Engineer: The target is a Pseudomonas phage tail assembly chaperone: MTVKYAVFGEDGVLKSRLVKGIHEIPEAAMEVSESLWLRMTQETDGVWRLLADGTVEKTPLPPVATEVVIEAERAWRDGQMHLTQWLVDRHRDEQESTAMTLTPSEFAELQAFRQALRSWPQMPGFPHAQTRPAPPPWLFQQVE

The starting nanobody, numbered sequentially, is: EVQLVESGGGLVQAGGSLRLSCVASGIPIRNYVMAWYRQPPGNERDWVATILNKRITYADSVKGRFTVSRDNAKNTLYLQMNSLEPEDTATYYCWDNLDNIWGQGTLVTVSS

Predicted structure:
């Protein structure tokens, strides 16, 4: 059984979950049970907090006005379009010059993701963040 | 097997001081959330203080009077209690969050 950890910020809010042998374990990390670690992974309908008395609990999300939530989700979508634009530009430039960095399959996945982003405000799950379009897994490896 | 053993309780006059110890075995106290609780006679356990490495929190009723510390080499958690009041009379327990293990407790009696 792999030892599991969590890091809580100064405000008590969960910042990260860590696994011994995979991640570096900072001195501030709290060792947590397998069951708690799984709950923190699976249950996203609240804010996980380390309370002053040393217990960990899931607190309810604060209510927000529907218009605020809609605006936030549109802003998130716009940010994702902006952050991925350079990958499209690079791929286009590479077709006209030299070696391709993204495979044809990876570029197709990028285009599908960007199309899903464009459609996000019209999707049935909008504006619920847990139903956002998922990026392709390799996308974070291209940040450098 | 995880075990927690509290010690250092006793009878003390109001305004006095005591230092409680909690010796842990079977776990390191590093990266564990550890806490002190107390149970006044005839009442439920009340939270006193929590430590996770350098993060320490205290109940309002004990802030400025009680100090938690630890000695990783001895695997021991301490509670320094100063300016004791009769309301501090209780059995004091050490608690390990991960295993949800309590010690047997140590009695502190503060006379007026």
């Amino acid at each position: 059984m792999t030892v599991k950890y969590a890091v809580f910020g100064e405000d008590g809010v969960l910042k990260s979950r860590l696994v011994k042998g995979i991640h570096e374990i900072p001195e501030a990390a709290m060792e947590v049970s397998e069951s708690l670690w799984l709950r923190m992974t699976q249950e996203t309908d609240g804010v996980w907090r380390l309370l002053a008395d040393g217990t960990v609990e899931k607190t309810p999300l604060p209510p927000v006005a529907t218009e605020v939530v809609i605006e936030a989700e549109r802003a998130w979508r716009d940010g994702q379009m902006h952050l991925t634009q350079w990958l499209v530009d690079r791929h286009r430039d590479e077709q006209e010059s030299t070696a391709m960095t993204l495979t044809p399959s990876e570029f197709a996945e990028l285009q599908a993701f960007r199309q899903a982003l464009r459609s996000w405000p019209q999707m049935p799950g909008f504006p619920h963040a847990q139903t956002r379009p998922a990026p392709p897994p390799w996308l974070f490896q291209q940040v450098e | 097997e995880v075990q927690l053993v509290e010690s250092g309780g006793g009878l003390v006059q109001a305004g006095g001081s005591l230092r409680l110890s909690c010796v842990a075995s079977g776990i390191p106290i590093r990266n564990y959330v550890m806490a002190w609780y107390r149970q006044p006679p005839g009442n439920e356990r009340d939270w006193v203080a929590t430590i996770l490495n350098k993060r320490i929190t205290y109940a309002d009723s004990v802030k400025g009077r009680f100090t938690v510390s630890r000695d990783n080499a001895k695997n021991t958690l301490y509670l320094q209690m100063n300016s004791l009041e009769p309301e501090d009379t209780a059995t004091y327990y050490c608690w390990d969050n991960l295993d949800n293990i309590w010690g047997q407790g140590t009695l502190v009696t503060v006379s007026s």

Analyst: Every structure and outcome here comes from computational prediction, with nothing measured in a lab.

Engineer: What's the predicted binding outcome of V33T with A35I, in the binder's CDR1?

Analyst: A reduction. Val33 rests against the target's Met30 and Gly54, while Ala35 only grazes target Asp53. The variant has no reliable binding pose. A polar threonine may suit that greasy spot poorly, or isoleucine may crowd its neighbours. The starting design stays as the template.

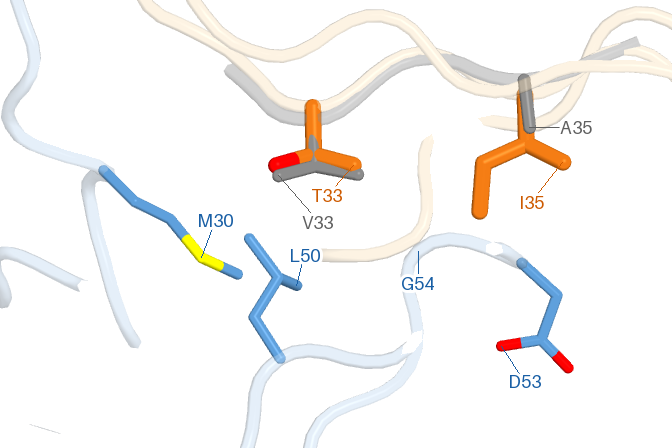
V33T and A35I on the earlier pose near target Met30, Asp53 and Gly54, with old side chains gray, new ones orange and target residues blue. Only one of the repeated predictions is pictured each time, with dashes for its possible hydrogen bonds; the text counts only contacts that most of the models share.

Engineer: Is R30W, also in CDR1, expected to weaken binding?

Analyst: Yes, it is. Arg30 only brushes the target's Glu27, yet with tryptophan the complex becomes uncertain. A positive charge near that acid may matter more than the slight contact suggests.

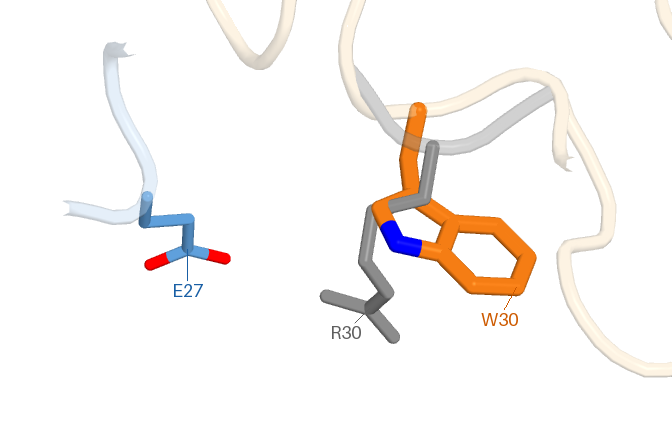
R30W beside target Glu27.

Engineer: Categorise the prediction for R30E: affinity-enhancing, affinity-reducing or affinity-neutral.

Analyst: Affinity-reducing, as modelled. No dependable pose emerges, and glutamate could repel target Glu27. Both replacements remove the positive charge, so that is a plausible shared cause. Arg30 stays.

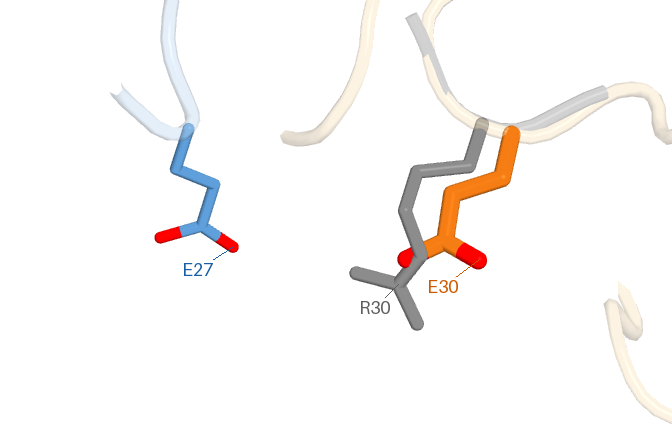
R30E beside target Glu27.

Engineer: Do T50I and N53Q, in CDR2, render the binder less effective in the prediction?

Analyst: Yes, less effective. Thr50 hydrogen-bonds to the target backbone at Ala52 and Asp53, and Asn53 does so at Glu27. The variant cannot be placed with confidence. Isoleucine lacks the hydroxyl and glutamine moves the amide farther out, so either could spoil those bonds.

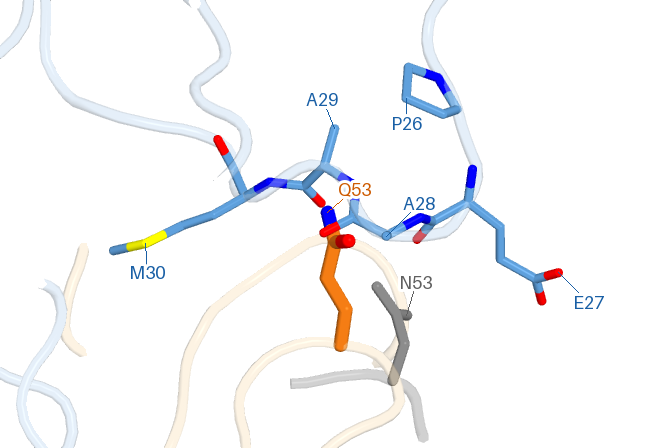
N53Q on the earlier pose, near target Glu27, Ala28 and Ala29.

Engineer: What's the computed outcome of N53L with W95V?

Analyst: A reduction in predicted binding, with no trustworthy pose. Leucine cannot reproduce Asn53's side-chain hydrogen bonding toward target Glu27. In CDR3, valine offers much less surface than Trp95, which lies against target Gly54. Their effects can't be separated.

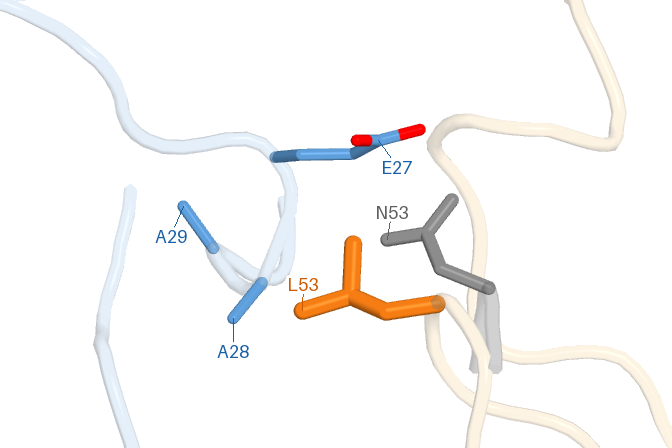
N53L on the earlier pose, near target Glu27, Ala28 and Ala29.

Engineer: Does T57W, in CDR2, weaken predicted binding?

Analyst: No, it strengthens it. Thr57 touches target Ala52 and hydrogen-bonds to its backbone, whereas tryptophan keeps only the packing. Elsewhere, the binder's Val33 gains contact with target Leu50, and its Thr50 loses the bond to target Asp53. Better nonpolar packing apparently outweighs the lost bonds. This variant becomes the template.

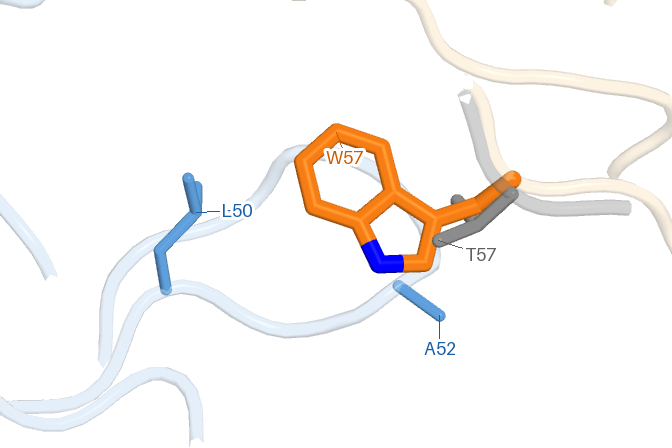
T57W near target Leu50 and Ala52.

Engineer: How would you categorise V33W, T50E and L52V together?

Analyst: Strongly affinity-reducing in the prediction, with no settled pose. Val33 fits against target Met30, Leu50 and Gly54, where tryptophan may be too large. Glutamate replaces Thr50, which bonds to target Ala52, and brings negative charge near target Asp53. Valine shortens Leu52, another partner of target Met30. Any of these could be responsible.

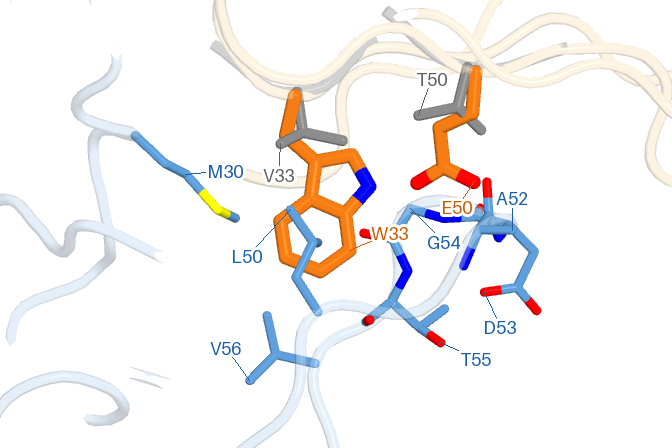
V33W and T50E on the earlier pose, near target Met30, Leu50, Ala52, Asp53 and Gly54.

Engineer: Are T50W and W95N expected to make the binder less effective?

Analyst: Yes, far less effective. In the template, binder Thr50 and Trp95 both sit against target Gly54, and Trp95 also meets target Thr55. The variant's placement is unresolved. Position 50 may lack room for a large ring, while asparagine at 95 gives up a broad aromatic face.

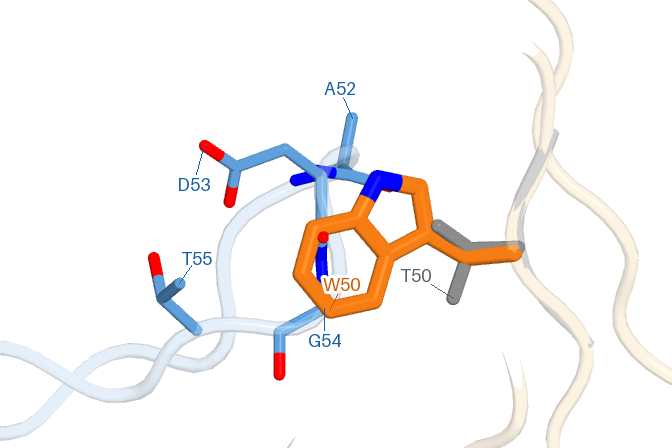
T50W on the earlier pose, near target Ala52, Asp53, Gly54 and Thr55.

Engineer: What's the predicted outcome of N31R and V33L in CDR1, with N97R in CDR3?

Analyst: A large improvement. Asn31 touches target Tyr5 and hydrogen-bonds to the backbone of target Glu27 and Ala29. Arg31 instead bonds to the target backbone at Ile25 and Pro26, and lies along Tyr5, Ile25 and Ala29. Its own backbone still pairs with that of target Glu31.

Leu33 keeps valine's partners, target Met30, Leu50 and Gly54, perhaps filling the space better. Arg97 retains asparagine's bond to the target's Gly54 backbone and adds contact with target Val56. Arginine's long stem and hydrogen-bonding tip plausibly help at both sites, though no single mutation can take the credit. All three enter the template.

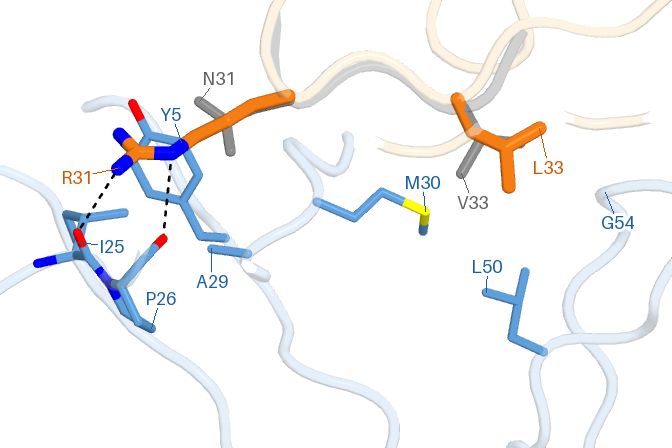
N31R and V33L among target Tyr5, Ile25, Pro26, Ala29, Met30, Leu50 and Gly54.

Engineer: Do N53F and L98S weaken modelled binding?

Analyst: Yes, severely. Asn53 now bonds to the target backbone at both Glu27 and Ala29, and Leu98, in CDR3, lies across target Glu31, Val32 and Ser33. No convincing complex is predicted for the variant. Phenylalanine cannot supply those bonds, and serine is probably too small to cover that stretch.

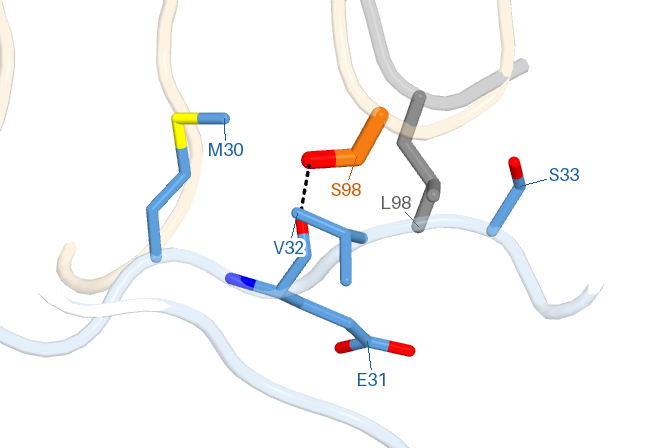
L98S beside target Met30, Glu31, Val32 and Ser33.

Engineer: Which category does N53G alone fall into?

Analyst: Affinity-reducing, by prediction. Glycine loses both bonds to the target's Glu27 and Ala29 and makes no stable contact. The binder's Arg31 also loses its hold on target Tyr5 and Ile25. This isolates Asn53's value and suggests that it helps position CDR1 too.

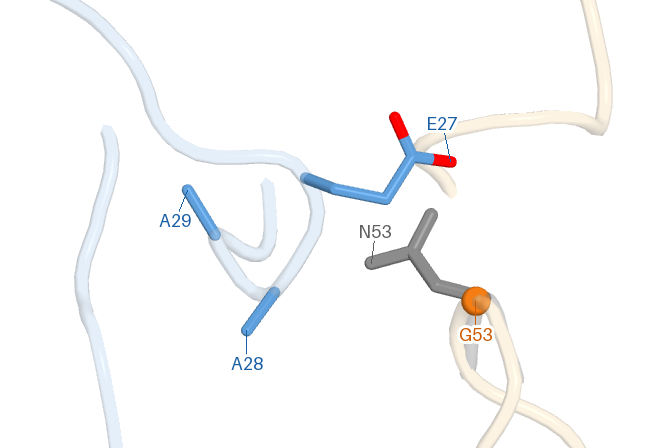
N53G near target Glu27, Ala28 and Ala29.

Engineer: Do N53I and W95F leave the modelled binder less effective?

Analyst: Yes, much less effective, and its pose is uncertain. Isoleucine removes the amide that bonds to target Glu27 and Ala29. Phenylalanine keeps a smaller ring where Trp95 meets target Gly54, but its own effect is hidden by the accompanying mutation.

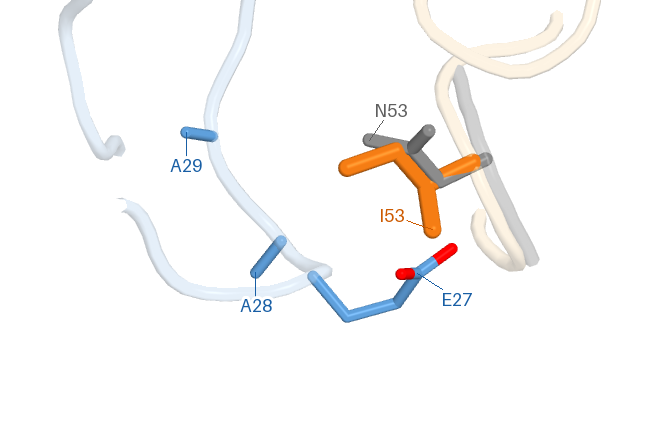
N53I on the earlier pose, near target Glu27, Ala28 and Ala29.

Engineer: What's the expected binding outcome of Y32I in CDR1 with I56K in CDR2?

Analyst: A predicted improvement. Ile32 touches target Glu31 just as tyrosine does, and neither isoleucine nor lysine at 56 makes a lasting target contact. The contacts don't explain the gain, although added positive charge might suit this acidic surface. Both mutations join the template.

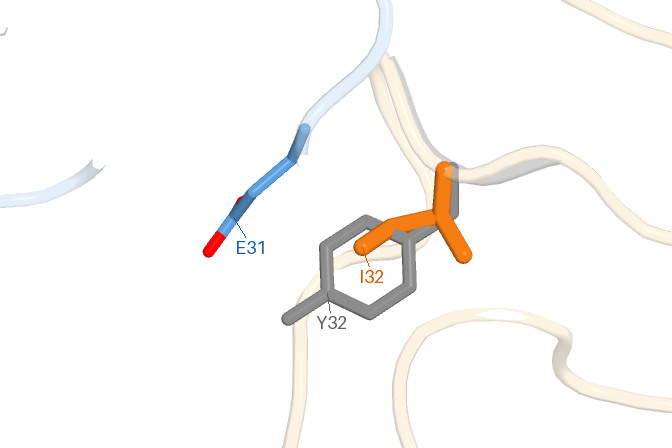
Y32I beside target Glu31.

Engineer: Are R55D and L98I predicted to weaken binding?

Analyst: Yes, greatly, leaving no reliable pose. Arg55, in CDR2, hydrogen-bonds to the target backbone at Phe8 and Gly9. Aspartate is shorter, oppositely charged and unable to donate such bonds. Isoleucine branches earlier than Leu98 and may fit differently against target Glu31 to Ser33, so either could contribute.

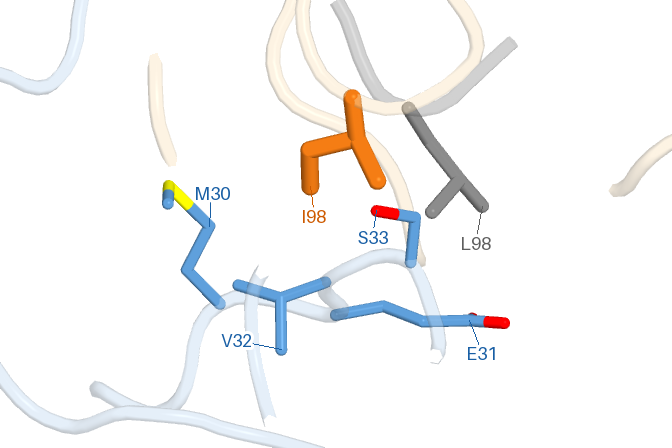
L98I on the earlier pose, beside target Met30, Glu31, Val32 and Ser33.

Engineer: Categorise the prediction for N53G, R97N and L98V combined.

Analyst: Strongly affinity-reducing, as computed. Gly53 again gives up the bonds to target Glu27 and Ala29. Asn97 keeps the bond to target Gly54 but no longer reaches Val56, while Val98 keeps leucine's partners. Binder Arg31 also loses contact with target Ala29. The drop exceeds that of N53G alone on the earlier template, hinting that the shorter CDR3 side chains add to the cost.

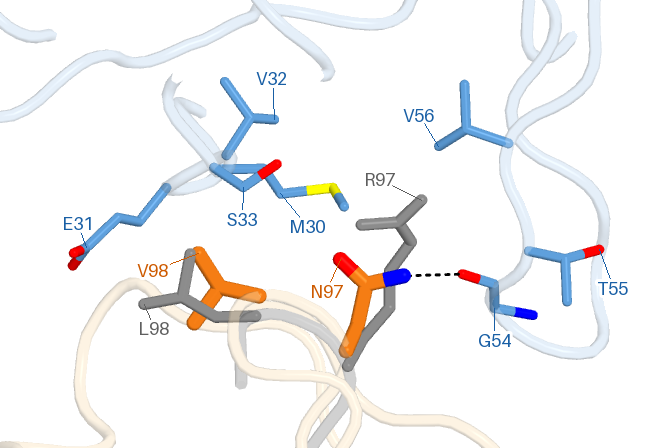
R97N and L98V near target Glu31, Val32, Ser33, Gly54 and Val56.

Engineer: Do T50A and L98P render the binder less effective in the prediction?

Analyst: Yes, far less effective, and it adopts a different pose. Thr50's bond to target Ala52 and Leu98's contacts with target Glu31 to Ser33 disappear. Ala50 merely skims target Val68, and Pro98 target Arg17 and Thr41. Losing the hydroxyl or constraining CDR3 with proline could each unseat the binder, so neither is kept.

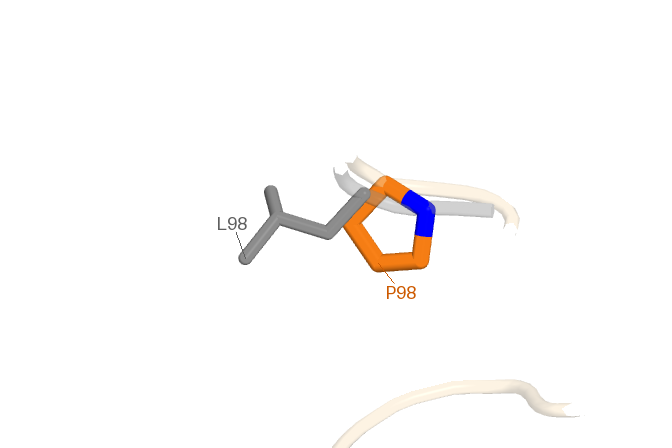
L98P with the old binder laid onto the new pose, and no target residue close enough to be drawn.

Engineer: Which design comes out best overall?

Analyst: The template carrying N31R, Y32I, V33L, I56K, T57W and N97R. It has a confidently modelled interface and is predicted to bind far better than the start: EVQLVESGGGLVQAGGSLRLSCVASGIPIRRILMAWYRQPPGNERDWVATILNKRKWYADSVKGRFTVSRDNAKNTLYLQMNSLEPEDTATYYCWDRLDNIWGQGTLVTVSS

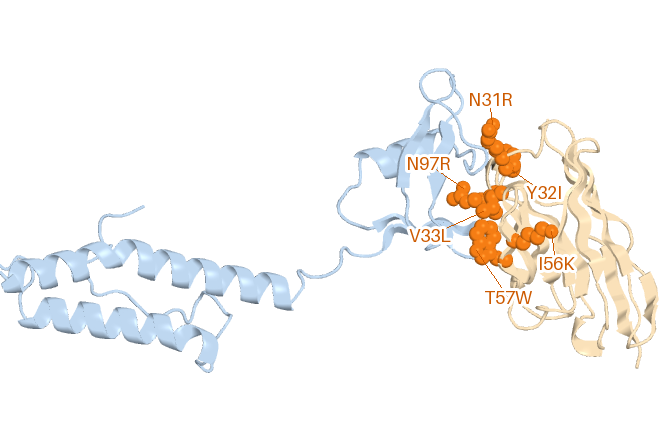
The final complex, with the target pale blue, the binder pale orange and side chains that differ from the start as orange spheres.

Engineer: What does this target want from a binder?

Analyst: The predictions favor hydrogen bonds to its exposed loop backbone, supported by well-fitted nonpolar side chains. The binder's Asn53 bonds to target Glu27 and Ala29, and every variant replacing it fares worse. Binder Arg31 reaches the target backbone at Ile25 and Pro26, Arg55 at Phe8 and Gly9, and Arg97 at Gly54. Binder Thr50 and framework Tyr37 bond to target Ala52 and Asp53 respectively. Positive charge suits target Glu27, which forms salt bridges with both Arg30 and Arg31 in the final model.

For packing, the predictions favor medium aliphatic side chains, with binder Leu33 and Leu52 against target Met30, and Ile32 and Leu98 against target Glu31. Broad rings suit the target's Ala52 to Gly54 turn, covered by binder Trp47, Trp57 and Trp95.

They disfavor replacing Arg30 or Asn53. Less certainly, because those mutations come in combinations, they argue against acids at binder positions 50 and 55, tryptophan at 33 or 50, and smaller or reshaped side chains at 50, 95 and 98.